# Mutating an antibody against an actinomycete phosphopantetheine-binding protein

The target is a phosphopantetheine-binding protein from Actinomycetes.

Target sequence: MNAPPSTSEDRQLTVDALRRAVPGLVPEDLDDLADADPLRERLELDSLDFLAFAETLAATARVRIDETDYPDLATLGSCVAFLHRRRASTP

Starting antibody Fv, with heavy (HC) and light (LC) chains each numbered sequentially: VH: EVQLVQSGAEVKKPGSSVKVSCKASGYGYTLKGIHWVRQAPGQSLEWIGYISTKFNMIDYNQKFKNRATLTVDNPTNTAYMELSSLRSEDTAFYYCVNVRNKEAYWGQGTLVTVSS VL: DIQLTQSPSTLSASVGDRVTITCRASESISRGSKNLLTWFQQKPGKAPKLLMYAASTLQSGVPSRFSGSGSGTEFTLTISSLQPDDFATYYCQQYYQFPRSFGQGTKVEVK

Co-folded model of the target and the binder:
Amino acid sequence: MNAPPSTSEDRQLTVDALRRAVPGLVPEDLDDLADADPLRERLELDSLDFLAFAETLAATARVRIDETDYPDLATLGSCVAFLHRRRASTP
Amino acid sequence: EVQLVQSGAEVKKPGSSVKVSCKASGYGYTLKGIHWVRQAPGQSLEWIGYISTKFNMIDYNQKFKNRATLTVDNPTNTAYMELSSLRSEDTAFYYCVNVRNKEAYWGQGTLVTVSS
Amino acid sequence: DIQLTQSPSTLSASVGDRVTITCRASESISRGSKNLLTWFQQKPGKAPKLLMYAASTLQSGVPSRFSGSGSGTEFTLTISSLQPDDFATYYCQQYYQFPRSFGQGTKVEVK
């Protein structure tokens, strides 16, 4: 009935996963995040932060994310593209 | 430099609603997100919630989730906080706060008084 | 939700005194080496002013007599030599998680 997931929805899922998974992210940093910004450097994520983010994103977006997918989660823009591919291919 | 100008003081009866506005201005500035915080006279600060217009995301303090409504009108660069079912304990200064570059910019505050 | 408790609630002091204010969190608000606590100063009739973030990083323009320390659940704000401009109420605030929360405040008043 509804249209396929939009890039706006994929963006919201990504930002929500960051906010929920990573303690201490200030709203300014998330609101000023450009699509090309490298997430780990821009948001100062360590390996545990990134793992928590990836697990939270997988759960909330209802997609599978393996370690081999982590290079596709380097920026906000690449996360959106990744989710678009994975959620659009789900019937 | 961001300037936040809030609407004027209001006197309300219990059970009614109030809508406080917060207009952001500054050269080339577009409001991306705003916190709302209140302070009862002589008391500490209490976080009400946050709204992001870039991501259409709203976070409420659970205490206010059923009574507070946060919105932003992008064309006017104005944020709004509406609080319904007012009680005497809602009497407070209400502040909008924008955080940028590790700095907090506060509106001047809006006193809302709830009395019979 | 994370509660912050400040002590003392009120502190009487003279110019030149060393002042220490404590903020205790109900659970850890540290992430790795980051201590996710902000200190605010508020004077009557004015909005709060940010003094420092990350527990110990001074905001630009804040005098060096202000310092902060602590980690985990215990934090302190110290004014090494109290000045007339420092009589105010001080609040700690955690930004570890939503909802954000504040301590109940410590009023520093003239002896």

Every structure and binding effect here is a computer prediction, not a measurement.

## Trial 1: LC glycine 32 to arginine

Q: Is predicted binding better after mutating LC glycine 32 to arginine, or not?

A: Better, yes. This CDR-L1 glycine has no steady target contact. Arginine forms salt bridges with target Asp46 and Asp49 and hydrogen-bonds to the backbone of target Glu44, so its long, positive side chain seems to suit this acidic patch. The variant becomes the template, the best design so far, on which further mutations are made.

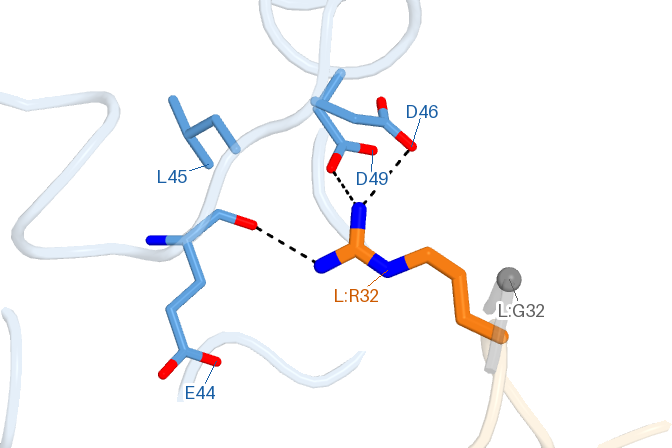
LC glycine 32 to arginine near target Glu44, Asp46 and Asp49, with the old side chain gray, the new one orange and target residues blue. The close-ups each come from a single predicted structure, whose polar contacts are dashed; some don't hold up in repeat predictions, and the text doesn't count them.

## Trial 2: HC tyrosine 50 to phenylalanine

Q: Will the target be bound less tightly after mutating HC tyrosine 50 to phenylalanine?

A: Yes, much less tightly, the prediction says. Both rings rest against target Pro27, but only the CDR-H2 tyrosine hydrogen-bonds to target Asp31. Its hydroxyl is the sole chemical difference, which suggests that this bond matters greatly.

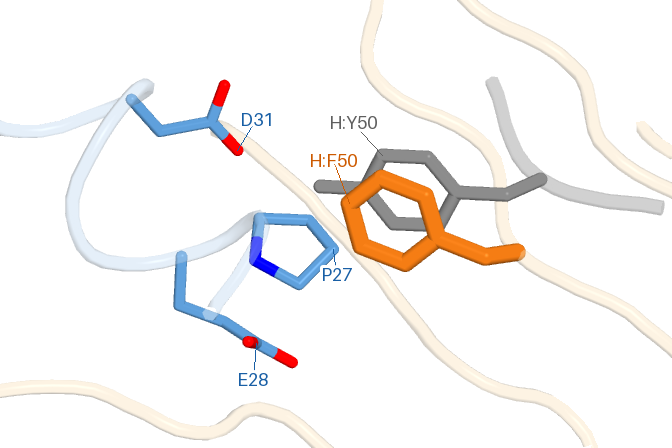
HC tyrosine 50 to phenylalanine, with target Pro27, Glu28 and Asp31.

## Trial 3: HC aspartate 59 to serine, LC arginine 31 to isoleucine

Q: May I ask whether mutating HC aspartate 59 to serine and LC arginine 31 to isoleucine is bad news for binding?

A: Yes, it's predicted to be bad news. In CDR-H2, serine gives up the aspartate's salt bridge to target Arg19. In CDR-L1, isoleucine trades a salt bridge to target Asp49 for nonpolar contact with target Pro23. Either lost charge pair could be responsible.

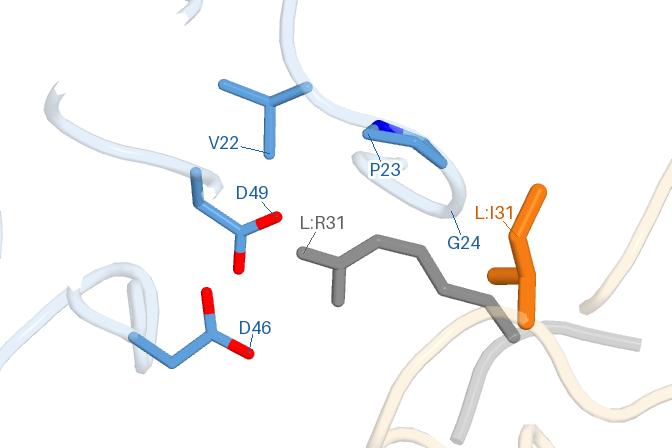
LC arginine 31 to isoleucine, with target Val22, Pro23 and Asp49.

## Trial 4: HC arginine 100 to lysine, LC arginine 31 to tyrosine

Q: Is mutating HC arginine 100 to lysine and LC arginine 31 to tyrosine harmful or helpful to the complex?

A: Helpful, as modelled. LC Tyr31 replaces the salt bridge to target Asp49 with a hydrogen bond and lies against target Val22 and Pro23, plausibly serving polar and nonpolar neighbors at once. Neither residue at HC 100, in CDR-H3, steadily touches the target. Credit cannot be divided, and both mutations join the template.

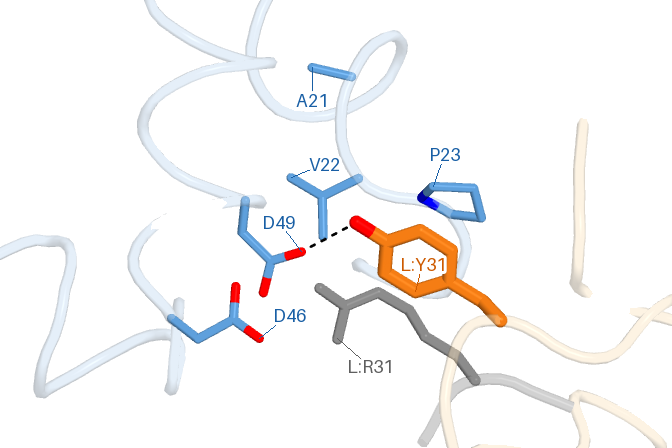
LC arginine 31 to tyrosine, with target Val22, Pro23 and Asp49.

## Trial 5: HC lysine 54 to tyrosine, LC leucine 36 to alanine

Q: Would you kindly tell me whether mutating HC lysine 54 to tyrosine and LC leucine 36 to alanine is predicted to improve on the template?

A: No, it's a big step backward. In the template, HC Lys54 hydrogen-bonds to the backbone of target Asp31 and Leu33, while LC Leu36 covers target Pro23 and Gly24. The variant has no reliable modelled placement, so its contacts cannot explain the result.

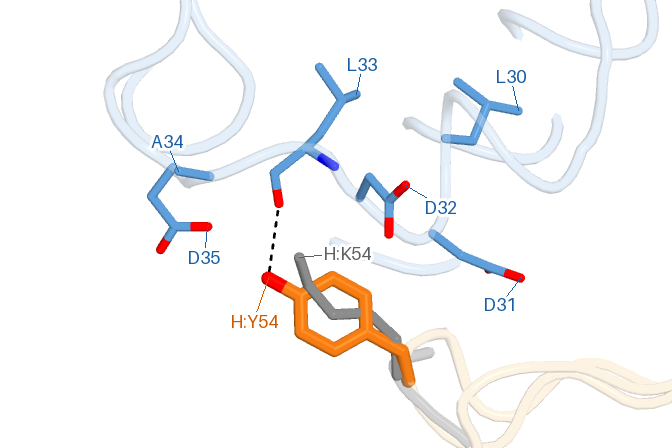
HC lysine 54 to tyrosine, with target Asp31, Leu33 and Asp35.

## Trial 6: HC serine 52 to proline, HC lysine 54 to arginine

Q: Is predicted binding better after mutating HC serine 52 to proline and HC lysine 54 to arginine, or not?

A: It's worse. HC Arg54 gains a salt bridge to target Asp35, though it approaches the positive target Arg11. HC Pro52 touches target Asp31 but cannot supply serine's hydrogen bond, and HC Tyr50 loses its bond to that aspartate too. Those losses may outweigh the gain.

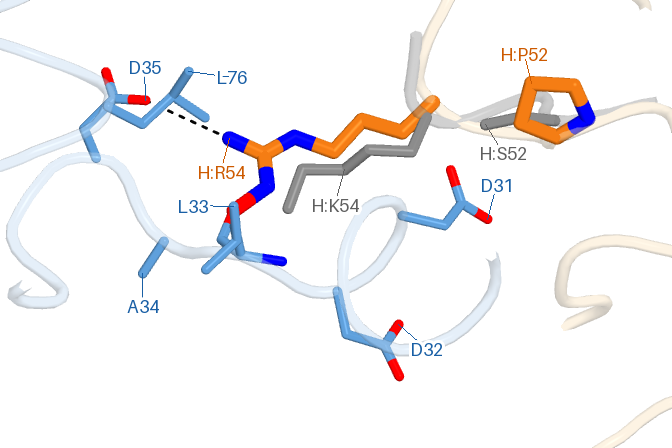
HC serine 52 to proline and lysine 54 to arginine, with target Asp31, Leu33 and Asp35.

## Trial 7: HC methionine 57 to tyrosine

Q: Will the target be bound less tightly after mutating HC methionine 57 to tyrosine?

A: Yes, less tightly in the model. This CDR-H2 methionine lies along a target helix, touching Gln12, Val15 and Asp16. Tyrosine keeps Val15 and reaches Arg19 but loses the others. A flexible chain may follow this surface better than a rigid ring.

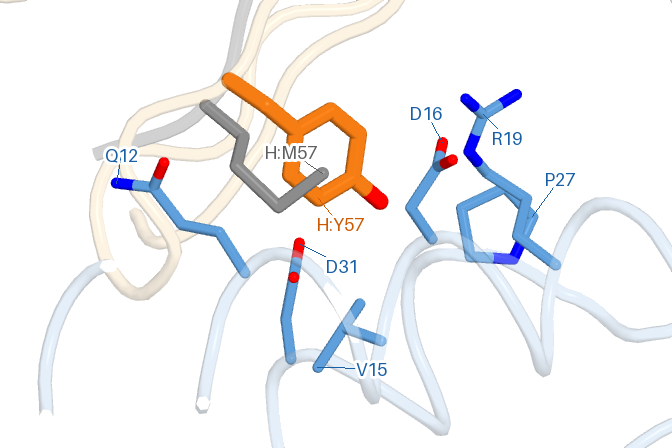
HC methionine 57 to tyrosine, with target Gln12, Val15, Asp16 and Arg19.

## Trial 8: HC serine 52 to asparagine

Q: If you don't mind my asking, is mutating HC serine 52 to asparagine bad news for binding?

A: Yes, the prediction is bad news. Serine hydrogen-bonds to target Asp31, whereas asparagine only grazes it and target Pro27. As in the proline variant, HC Tyr50 also loses its bond to Asp31, hinting that a small hydroxyl at HC 52 preserves the shared geometry.

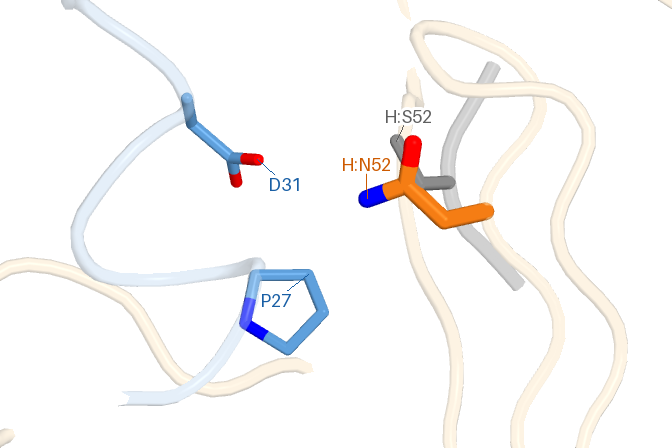
HC serine 52 to asparagine, with target Pro27 and Asp31.

## Trial 9: HC tyrosine 50 to valine

Q: Is mutating HC tyrosine 50 to valine harmful or helpful to the complex?

A: Very harmful, by prediction. Valine still meets target Pro27, but its short hydrocarbon side chain cannot hydrogen-bond to target Asp31. A new backbone bond from HC Gly33 to that aspartate apparently fails to compensate.

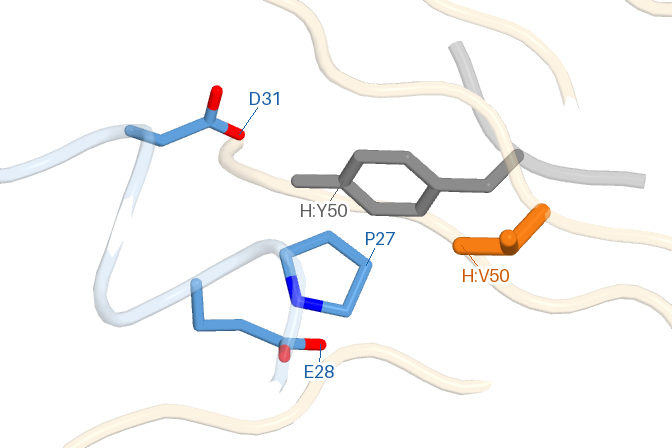
HC tyrosine 50 to valine, with target Pro27, Glu28 and Asp31.

## Trial 10: HC tyrosine 50 to tryptophan

Q: Could you tell me whether mutating HC tyrosine 50 to tryptophan is predicted to improve on the template?

A: No, it's a step backward, though milder than with phenylalanine or valine. Tryptophan keeps the contact with target Pro27 and loses the hydrogen bond to target Asp31. Its ring NH can donate such a bond, but presumably sits in the wrong place.

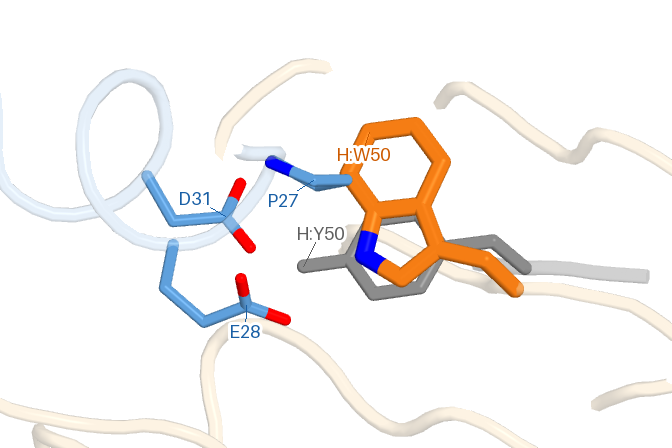
HC tyrosine 50 to tryptophan, with target Pro27, Glu28 and Asp31.

## Trial 11: HC lysine 54 to arginine

Q: Is predicted binding better after mutating HC lysine 54 to arginine alone, or not?

A: Better, yes. Arginine keeps lysine's contact with target Asp31 and its bond to the target Leu33 backbone, and adds a salt bridge to target Asp35. Elsewhere, HC Lys100 now pairs with target Asp32. These gains seem to outweigh the nearby like charge of target Arg11, and they point to proline as the problem in trial 6. HC Arg54 enters the template.

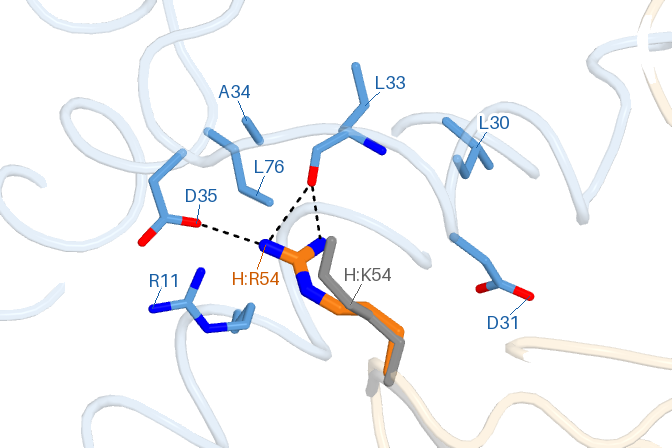
HC lysine 54 to arginine, with target Arg11, Asp31, Leu33 and Asp35.

## Trial 12: HC arginine 54 to phenylalanine, LC tyrosine 31 to valine

Q: Will the target be bound less tightly after mutating HC arginine 54 to phenylalanine and LC tyrosine 31 to valine?

A: Yes, far less tightly, as computed. The model finds no dependable arrangement for this complex, so the new contacts are unknown. Chemically, phenylalanine cannot replace the salt bridge to target Asp35, nor valine the hydrogen bond to target Asp49. Either could matter.

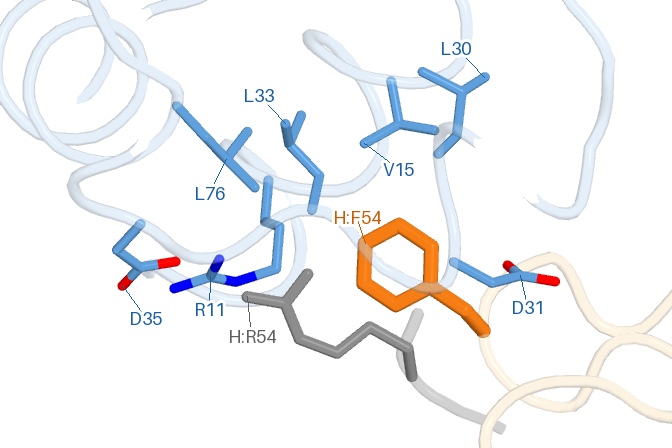
HC arginine 54 to phenylalanine, with target Arg11, Asp31, Leu33 and Asp35.

## Trial 13: HC aspartate 59 to glutamine

Q: I would like to ask whether mutating HC aspartate 59 to glutamine is bad news for binding.

A: Yes, very bad news in the prediction. Neutral glutamine loses the salt bridge to target Arg19 and finds no steady partner. HC Tyr50 and HC Phe55 also shed contacts, while CDR-H3 gains some. The charge pair may help hold CDR-H2 in position, which would fit the serine variant too.

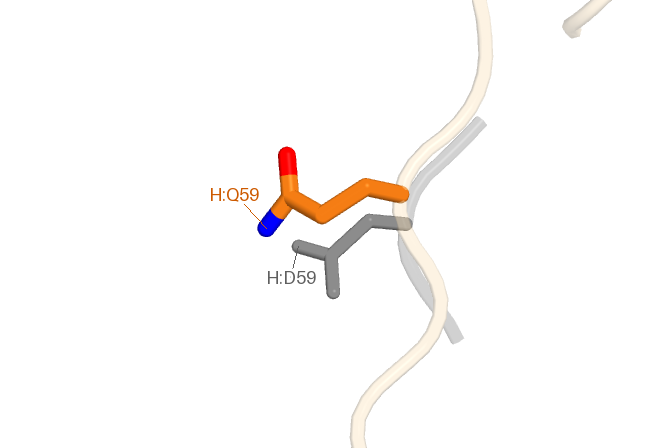
HC aspartate 59 to glutamine, with the old binder laid onto the new pose and no target residue near enough to draw.

## Trial 14: HC tyrosine 50 to glutamine

Q: Is mutating HC tyrosine 50 to glutamine harmful or helpful to the complex?

A: Strongly harmful, as modelled. Glutamine retains contact with target Pro27 but loses target Glu28 and the hydrogen bond to target Asp31. Polarity alone seems insufficient: tyrosine's ring probably holds its hydroxyl just where the aspartate can use it.

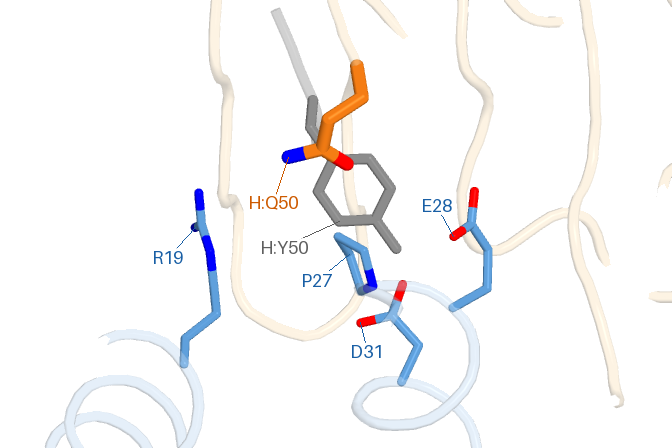
HC tyrosine 50 to glutamine, with target Pro27, Glu28 and Asp31.

## Trial 15: HC glycine 28 to asparagine, LC tyrosine 31 to arginine

Q: Would you let me know whether mutating HC glycine 28 to asparagine and LC tyrosine 31 to arginine is predicted to improve on the template?

A: No, it's a large step backward. LC Arg31 restores the salt bridge to target Asp49 and bonds to the target Pro23 backbone, but loses tyrosine's contact with target Val22. HC 28 has no steady contact either way, though replacing glycine could strain CDR-H1. The contacts don't settle which mutation is responsible.

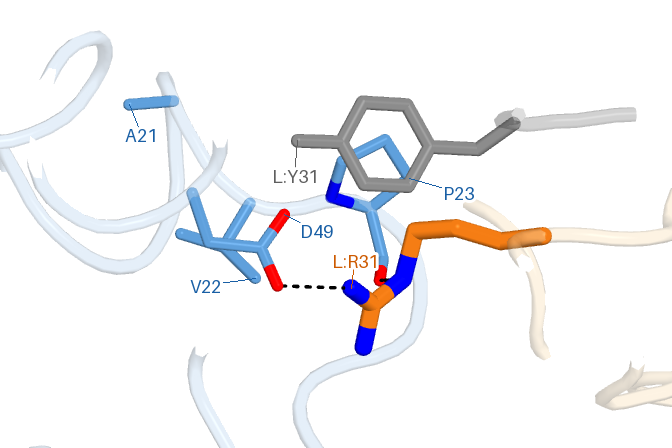
LC tyrosine 31 to arginine, with target Val22, Pro23 and Asp49.

## Trial 16: LC arginine 100 to tyrosine

Q: Is predicted binding better after mutating LC arginine 100 to tyrosine, or not?

A: Better, yes. Both residues only brush target Leu25 and Pro27, so direct contacts explain little. Nearby, LC Tyr96 regains a backbone-to-backbone hydrogen bond with target Gly24, so the new ring may help settle CDR-L3. The template takes this mutation.

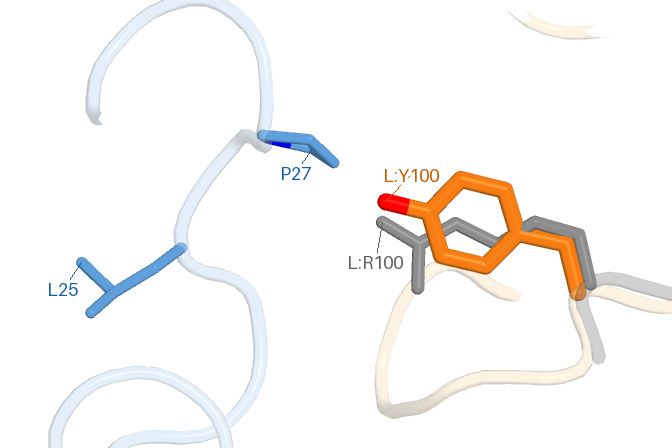
LC arginine 100 to tyrosine, with target Leu25 and Pro27.

## Trial 17: HC leucine 31 to isoleucine

Q: Will the target be bound less tightly after mutating HC leucine 31 to isoleucine?

A: No, about equally tightly, the model says. Neither of these similar side chains makes steady target contact from this CDR-H1 position, which likely explains the indifference. The template keeps leucine.

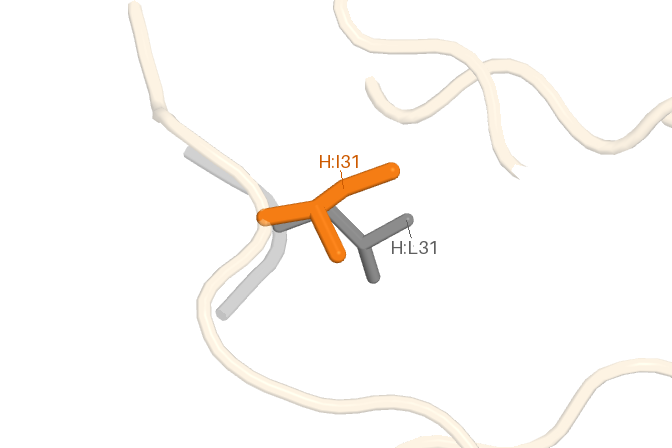
HC leucine 31 to isoleucine, with no target residue near enough to draw.

## What this target wants from a binder

The best design is the template from trial 16, carrying HC Arg54 and Lys100 and LC Tyr31, Arg32 and Tyr100. It is predicted to bind far better than the starting antibody, with a confidently modelled interface.

Its sequence: VH: EVQLVQSGAEVKKPGSSVKVSCKASGYGYTLKGIHWVRQAPGQSLEWIGYISTRFNMIDYNQKFKNRATLTVDNPTNTAYMELSSLRSEDTAFYYCVNVKNKEAYWGQGTLVTVSS VL: DIQLTQSPSTLSASVGDRVTITCRASESISYRSKNLLTWFQQKPGKAPKLLMYAASTLQSGVPSRFSGSGSGTEFTLTISSLQPDDFATYYCQQYYQFPYSFGQGTKVEVK

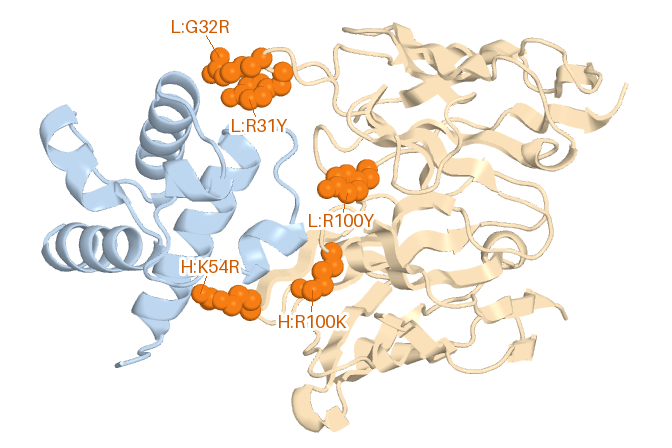
The whole final complex, with the target pale blue, the binder pale orange and side chains that differ from the start as orange spheres.

The predictions favor precise hydrogen bonding to target Asp31, from a tyrosine at HC 50 and a small serine at HC 52. They also favor complementary charges: HC Asp59 opposite target Arg19, HC Arg54 reaching target Asp35, and LC Arg32 at target Asp46 and Asp49.

Around these, the models prefer a flexible methionine at HC 57 along the target helix, and tyrosine at LC 100 beside target Leu25 and Pro27. LC Tyr31 appears to suit target Pro23 and Asp49, though it was never tested alone. HC Phe55, nestled against target Val15, Leu30 and Leu76, also carries the interface but was never varied.

The predictions argue against replacing HC Tyr50 or Ser52, neutralizing HC Asp59, or putting tyrosine at HC 57. Aromatic rings at HC 54 look risky too, although both were tried alongside another mutation.